Designing a minibinder against an Mth938-like domain-containing protein

The target is an Mth938-like domain-containing protein from Rhodobacterales, or possibly one domain of it. The site comprises its N-terminal strand, the strands and loops that follow, and a helix near the C-terminus. All structures and outcomes here are computed predictions, untested by experiment.

Target sequence: MRLTEIDFGAAQPVEGYGPGFFRIGGQAHDAPLLVVPGQVRTWGGYEDAEALLELVGQVDVVFIGTGGAVAHIPAGLRTRLEEAGLGVEIMDSPAACRTYNVLLSEQRRVALAVLPVG

Starting binder, 83 residues: REAELEDVDFEALREVARENIGKEKPLDDELGEVILKTFGVEIPEGATVYSYYFLSDDDENILIIFVVKQDGETYTNPRLKAQ

In silico complex, binder last:
Amino acid sequence: MRLTEIDFGAAQPVEGYGPGFFRIGGQAHDAPLLVVPGQVRTWGGYEDAEALLELVGQVDVVFIGTGGAVAHIPAGLRTRLEEAGLGVEIMDSPAACRTYNVLLSEQRRVALAVLPVG
Amino acid sequence: REAELEDVDFEALREVARENIGKEKPLDDELGEVILKTFGVEIPEGATVYSYYFLSDDDENILIIFVVKQDGETYTNPRLKAQ
Repeated sequence: MRLTEIDFGAAQPVEGYGPGFFRIGGQAHDAPLLVVPGQVRTWGGYEDAEALLELVGQVDVVFIGTGGAVAHIPAGLRTRLEEAGLGVEIMDSPAACRTYNVLLSEQRRVALAVLPVG
Repeated sequence: REAELEDVDFEALREVARENIGKEKPLDDELGEVILKTFGVEIPEGATVYSYYFLSDDDENILIIFVVKQDGETYTNPRLKAQ
């Protein structure tokens, strides 16, 4: 059996997280974050729908991390994004990070919008 | 980097992966420990280690993500592909 360590190249995976931050590109970034391949930005959370709407046409799916536990997002936010043609997947922030990394390793057009774990 | 593991059976690893798809699995089996040590991952004192498994669409590849939890922080390295 052959094991290979995945090389993400310039596409920066999530490397870790702790209270109030996510580690990406060797640096800690204060949450909430909006992450696309090669770019990390601050995110205003659920009320900052405009930042998420800018992803339309750039990615196929946004993974929304709800923090340390699975939670509902505002129904109007999900509807607005989906009606604009953006796929939405909702999970706790740790799971969102892992799923983003998996799809990033497969060169998929995905984004990550995460609330802090703690 | 790459490693060839002659003593580790891919079908055994695939069975572990299928039983644990997308779930947090404690590092409590010999297979997980062999893989982790092969890539030189040191486990800090007081840390706990978990693994997550994903399969490719055609089942040809297994993605393995190790998470190390210590002092309220989580680190997700290394990320491995088995074939």

Target residues are labelled as such; all others are the binder's. Initially, binder strands 1 and 5 pair with the backbone of target Met1 to Ile6, strand 4 bonds to target Glu15 and Tyr17, and strands 2 and 3 meet the target helix. Each design alters the incumbent, the best design so far, and is compared with it.

1. Lys69Met, Thr74Ile, Tyr75Arg and Pro78Phe are predicted to diminish binding, so the starting binder remains the incumbent. The pose shifts, and position 74 in strand 4 trades its backbone hydrogen bond with target Tyr17 for contact with target Gly26. Phe78 rests against target Glu5, but Tyr52 leaves target Arg98.

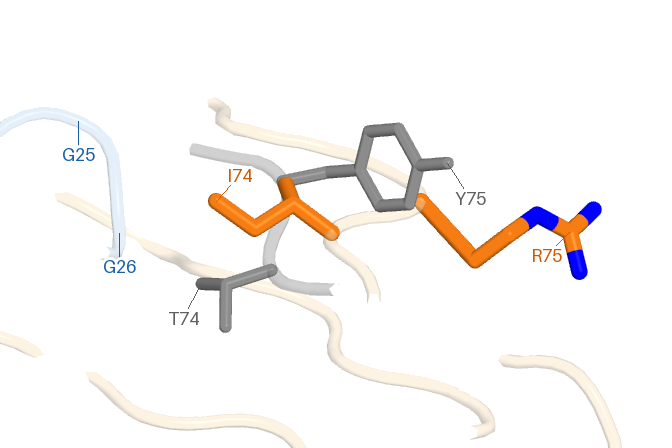
Thr74Ile and Tyr75Arg near target Gly25 and Gly26, with the superposed old side chains gray, the new ones orange and target residues blue. Throughout, dashed lines are the polar contacts of just the one model drawn; some don't hold up in repeat predictions, and the text doesn't count them.

2. With Arg1Met, Ile62Thr, Thr76Gln and Lys81Arg, predicted affinity decreases. Neutral methionine at the binder's N-terminus cannot keep the salt bridge to target Glu5, and Gln76 loses threonine's side-chain hydrogen bond to the backbone of target Glu15. Either loss may contribute.

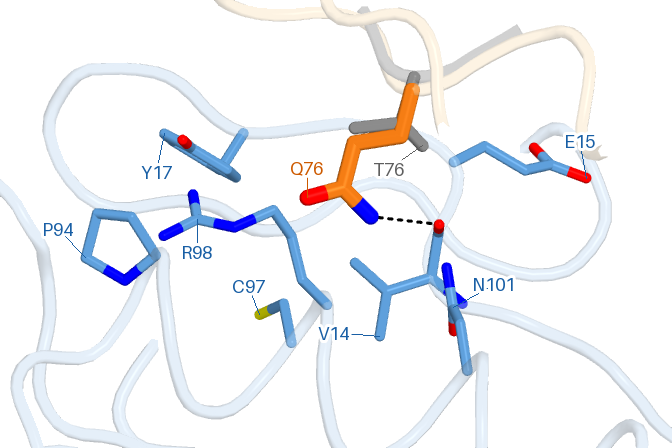
Thr76Gln with target Val14, Glu15 and Arg98.

3. Arg1Tyr, Glu2Gly, Tyr52Leu and Arg79Tyr are predicted to be severely damaging. No reliable complex emerges, so the new contacts are unknown. The original residues met target Glu5, Thr4, Arg98 and Phe8, respectively, and flexible glycine may also loosen strand 1.

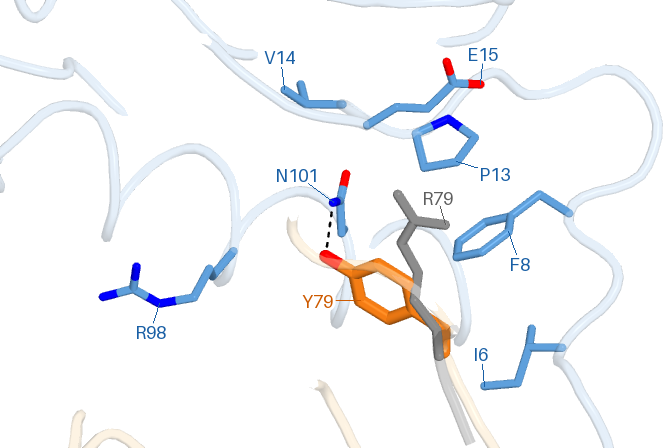
Arg79Tyr with target Ile6, Phe8 and Pro13.

4. Ala3Glu, Leu5Met, Leu13Trp and Thr74Leu make the design far less likely to bind, by the model. Leu5 in strand 1 and Leu13 in helix 1 previously clustered around target Met1. Tryptophan might crowd that cluster, but the pose is too uncertain to tell.

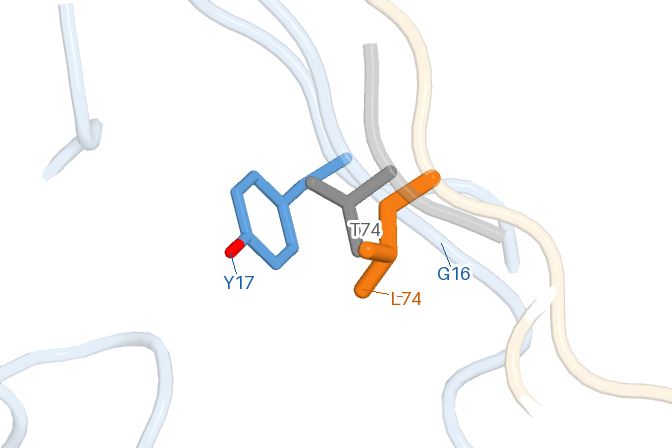
Thr74Leu beside target Gly16 and Tyr17.

5. Arg1Tyr, Phe39Tyr, Ala82Asp and Gln83Trp are predicted to diminish binding greatly, and the binder cannot be placed with confidence. Ala82 in strand 5 lay against target Met1, a nonpolar neighbour that probably suits aspartate poorly. The charge that paired with target Glu5 is also removed.

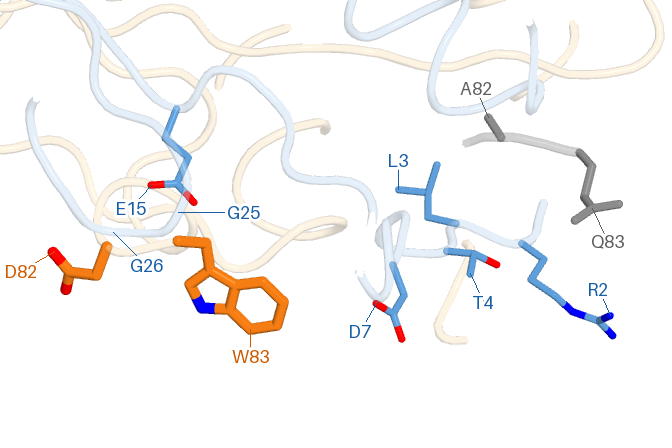
Gln83Trp and Ala82Asp, overlaid on the earlier pose, with target Arg2, Leu3 and Thr4.

6. With Arg1Pro, Glu2Asp, Phe54Leu and Thr74Ile, predicted affinity decreases sharply. The replaced residues touched target Glu5, Thr4, Val102 and Tyr17, respectively. Proline and aspartate are poor strand formers and may weaken the N-terminal pairing, though no dependable structure confirms this.

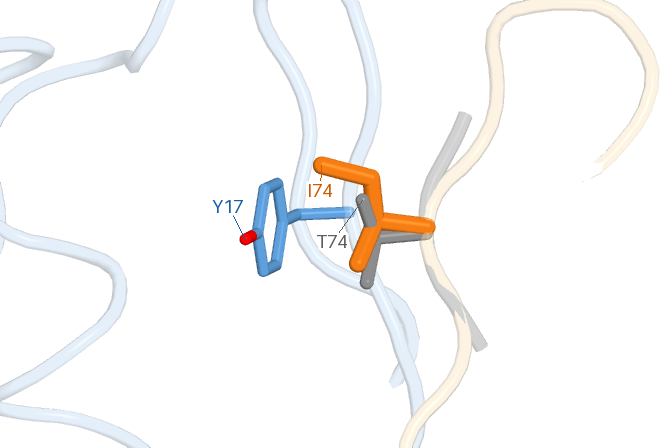
Thr74Ile beside target Tyr17.

7. Arg1Met, Thr74Asn, Tyr75Arg and Pro78Phe are predicted to be highly damaging, leaving the binding mode unresolved. Arg1 and Thr74 held target Glu5 and Tyr17, whereas Tyr75 and Pro78 only grazed the surface. Disturbing two separate anchors is a possible cause.

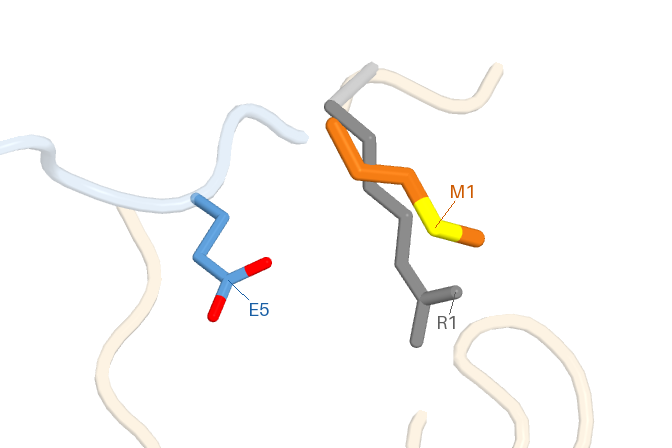
Arg1Met, overlaid on the earlier pose, beside target Glu5.

8. Tyr52Arg, Ile65Val, Tyr75Thr and Asn77Asp make binding less likely, by the model. Tyr52 in strand 2 hydrogen-bonded to target Arg98, and its replacement brings two positive charges together. That repulsion may outweigh a new salt bridge from Glu73 to target Arg23.

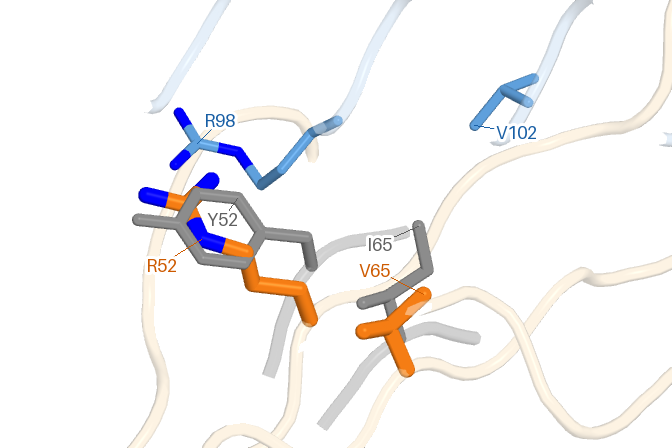
Tyr52Arg and Ile65Val with target Arg98 and Val102.

9. Tyr52Leu, Leu80Tyr, Lys81Ile and Ala82Phe are predicted to diminish binding. Strand 5 gains nonpolar contact with target Leu3 and Ile6, but Leu13 parts from target Met1, and Leu52 cannot hydrogen-bond to target Arg98. The added bulk may displace existing packing.

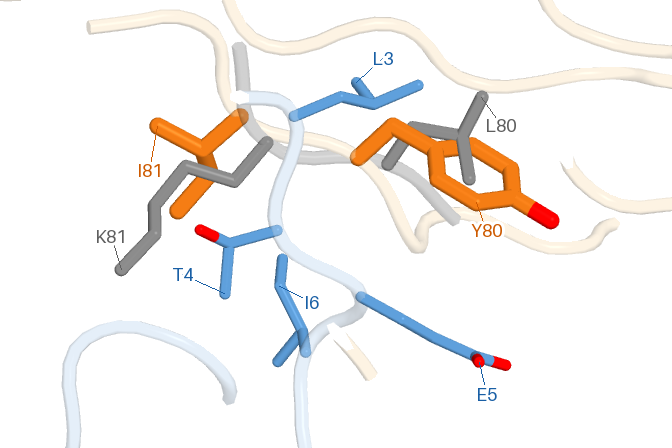
Lys81Ile and Leu80Tyr along target Leu3 to Ile6.

10. Ile35Glu, Phe39Gly, Leu63Val and Arg79Lys are predicted to be damaging. Positions 35 and 39 in helix 2 largely release target Leu3, and the shorter Val63 no longer reaches target Ile6. A hydrogen bond from Lys79 to target Ser105 apparently cannot repay the lost hydrophobic cover.

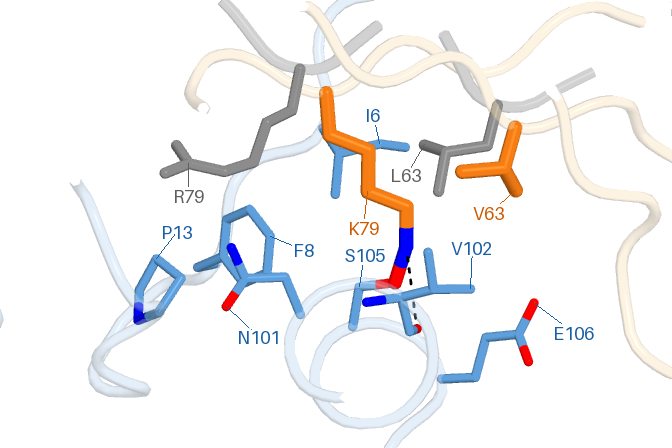
Arg79Lys and Leu63Val with target Ile6, Phe8, Val102 and Ser105.

11. With Arg1Gln, Glu2Gln, Phe10Met and Tyr75Arg, predicted affinity decreases. Gln1 lets go of target Glu5, and Ala3 and Leu5 lose their backbone bonds to the target, suggesting that strand 1 comes unpaired. Arg75 also sits near the like charge of target Arg23.

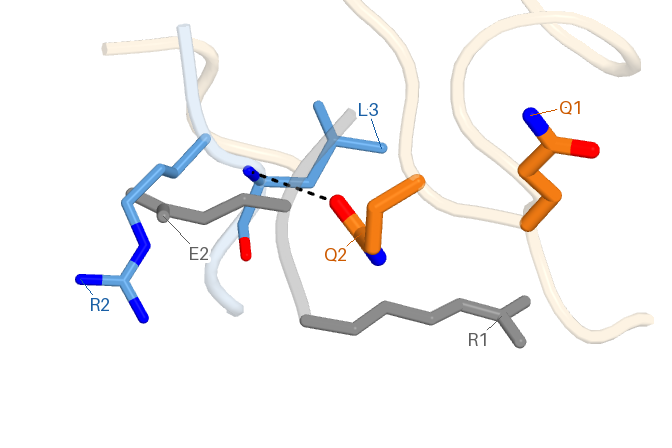
Glu2Gln and Arg1Gln, with the old binder superposed, near target Arg2 and Leu3.

12. Arg1Asn, Phe39Asp, Lys81Leu and Ala82Ile leave the design much less likely to bind, by the model. There is no trustworthy pose to inspect. Plausible costs are the missing salt bridge to target Glu5 and a carboxylate where Phe39 covered target Leu3.

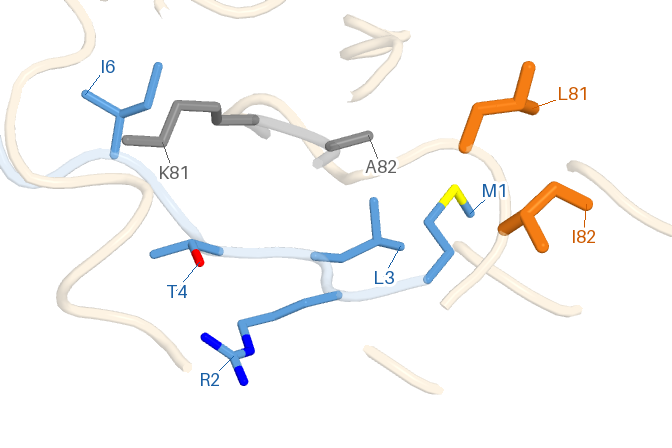
Ala82Ile and Lys81Leu, overlaid on the earlier pose, with target Met1, Leu3 and Ile6.

13. Glu4Asp, Leu5Ala, Tyr52Trp and Leu80Pro are predicted to diminish binding severely, and the geometry is uncertain. Alanine removes most of a side chain that contacted target Met1 and Leu3. Proline lacks a backbone NH and could distort strand 5 beside target Glu5.

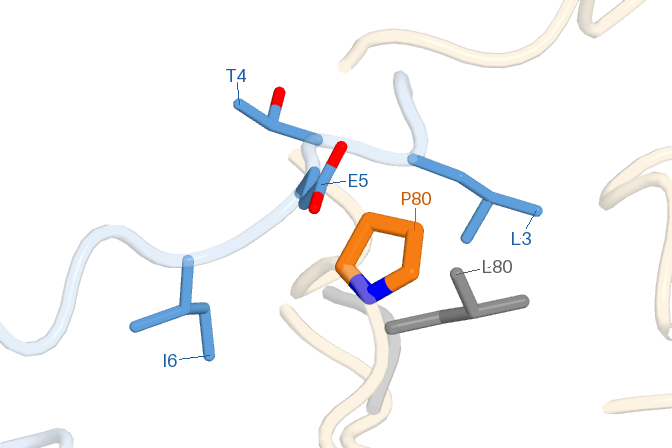
Leu80Pro along target Leu3 to Ile6.

14. Phe39Tyr, Tyr52Met, Glu73Trp and Lys81Glu are predicted to be damaging. Most contacts persist, including the backbone bond from position 81 to target Thr4. Tyr39 gains a hydrogen bond to target Glu5, position 52 loses one to target Arg98, and Glu4 leaves target Arg2. These exchanges do not clearly explain the result.

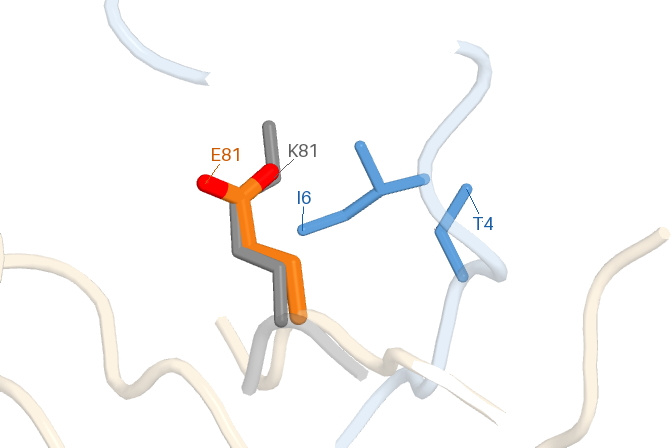
Lys81Glu with target Thr4 and Ile6.

15. With Phe39Lys, Thr74Leu, Tyr75Arg and Asn77Arg, predicted affinity decreases steeply, and no convincing complex forms. Lysine puts a charge where phenylalanine met target Leu3, while Arg75 may again be repelled by target Arg23. The starting binder is still the incumbent.

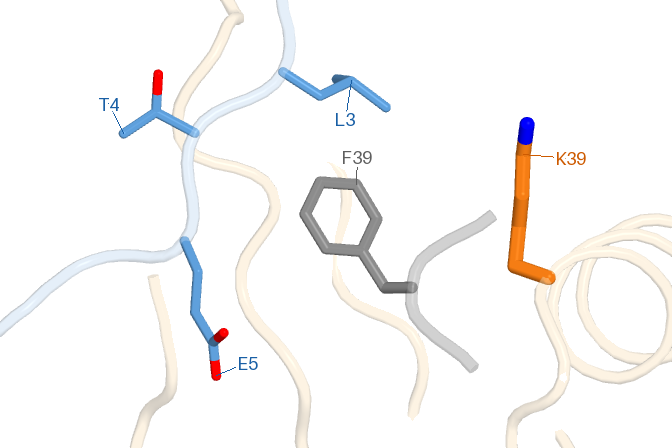
Phe39Lys, overlaid on the earlier pose, with target Leu3, Thr4 and Glu5.

16. Phe54Trp, Arg79Ala, Lys81Arg and Gln83Asn are predicted to boost binding greatly, and all four pass into a new incumbent. The larger ring of Trp54 in strand 2 spans target Arg98 as well as target Val102. Strand 5 keeps its backbone bonds, Ala79 and Arg81 settle against target Ile6, and Arg81 forms a salt bridge with target Glu106. Lys81Arg made no such bridge in design 2, so its effect probably depends on its neighbours, perhaps on the room left by Ala79. The hydrogen bond from Tyr52 to target Arg98 disappears and thus seems dispensable.

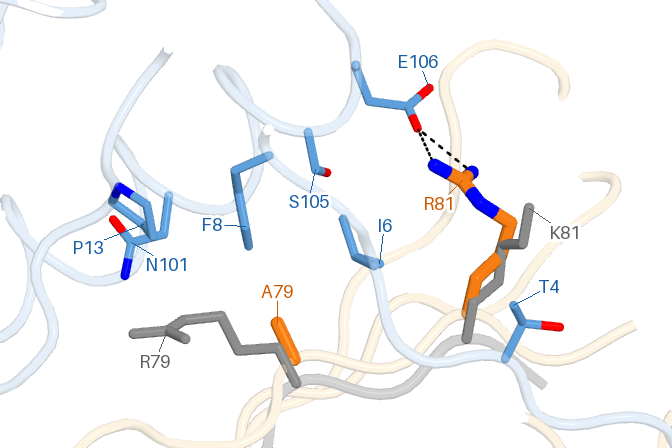
Arg79Ala and Lys81Arg with target Ile6, Phe8 and Glu106.

17. Leu5Met, Val8Ser, Asp57Asn and Ala79Arg are predicted to be strongly damaging and are discarded. In the loops, Ser8 loses target Met1, and Asn57 gives up a salt bridge to target Arg108. The restored Arg79 leans on target Pro13 in place of target Ile6. This fits a preference for a small residue at 79 without isolating it.

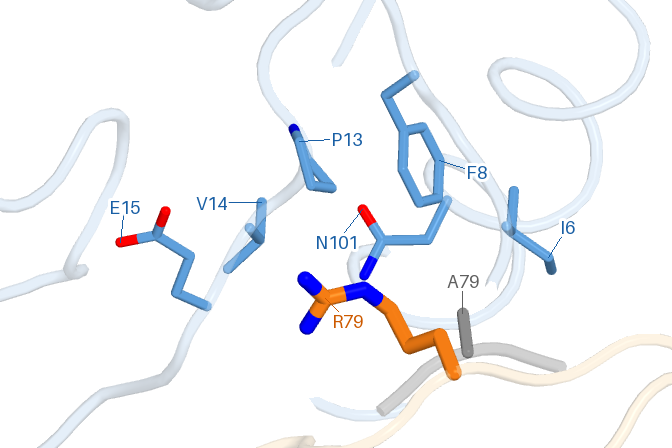
Ala79Arg with target Ile6, Phe8 and Pro13.

18. Ala3Met, Leu5Phe, Val8Gln and Phe39Val make binding far less likely, by the model, so design 16 stands. The bulkier strand 1 residues add packing, but Gln8 loses target Met1, Val39 falls short of target Leu3, and Trp54 leaves target Arg98. These losses appear to dominate.

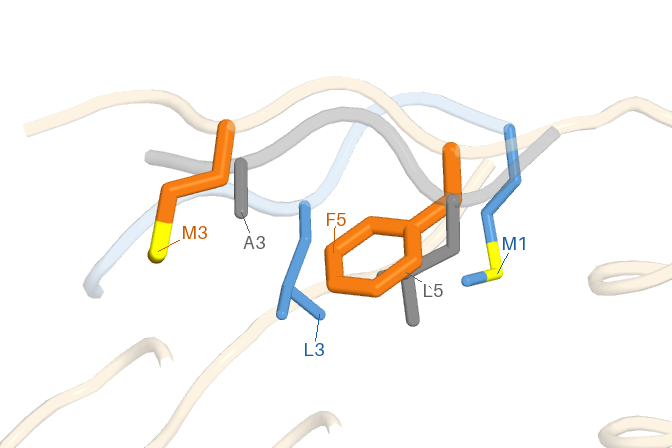
Ala3Met and Leu5Phe with target Met1 and Leu3.

19. Ile21Glu, Phe39Ile, Tyr75Val and Leu80Ile are predicted to be highly advantageous and are carried forward. The pose shifts and a binder loop engages: position 21, previously out of contact, forms a salt bridge with target Arg98, Glu24 forms another with target Arg23, and Gly22 bonds to the backbone of target Tyr17. Ile39 extends its contact from target Leu3 to target Thr4 and Glu5, Ile80 gains target Leu3, and Val75 sits clear of the interface. No single change can be given the credit.

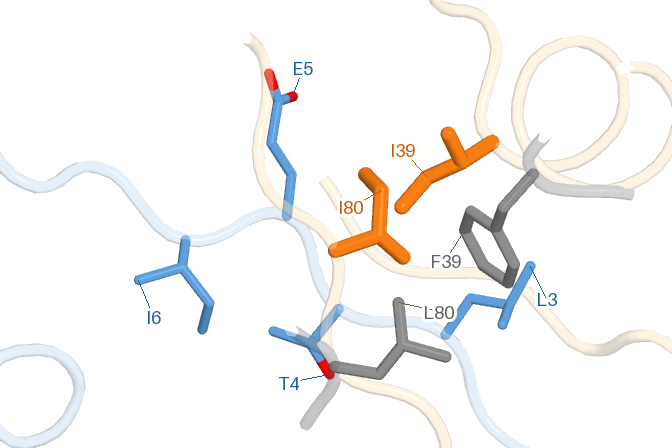
Leu80Ile and Phe39Ile along target Leu3 to Ile6.

Design 19, which retains the changes of design 16, is the best overall. Its interface is modelled with confidence, and its predicted binding is far better than the starting binder's.

Final sequence: REAELEDVDFEALREVARENEGKEKPLDDELGEVILKTIGVEIPEGATVYSYYWLSDDDENILIIFVVKQDGETVTNPAIRAN

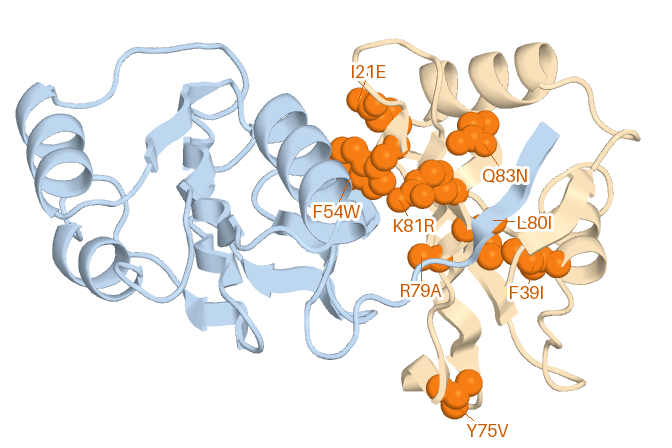
The final complex, with the target pale blue, the binder pale orange and side chains that differ from the start as orange spheres.

The predictions favor a binder that clasps the target's N-terminal strand through the backbones of positions 1, 3, 5, 79, 81 and 83. Side-chain preferences are inferences, because changes always come in groups. Target Met1 and Leu3 call for nonpolar cover from Leu5, Val8, Phe10, Leu13, Ile35, Ile39 and Ile80. A small residue suits position 79 beside target Phe8, alongside arginine at 81 over target Ile6. Tryptophan suits position 54, where in the final pose it lies against target Tyr17, Cys97 and Arg98 and hydrogen-bonds to the target backbone.

The predictions also favor complementary charges: Arg1 for target Glu5, Glu2 and Glu4 for target Arg2, Glu24 for target Arg23, and Glu21 and Asp57 for target Arg98. They disfavor replacing Arg1, proline or glycine in the pairing strands, polar residues at 8, charged or undersized side chains at 35 and 39, and added positive charge facing target Arg98.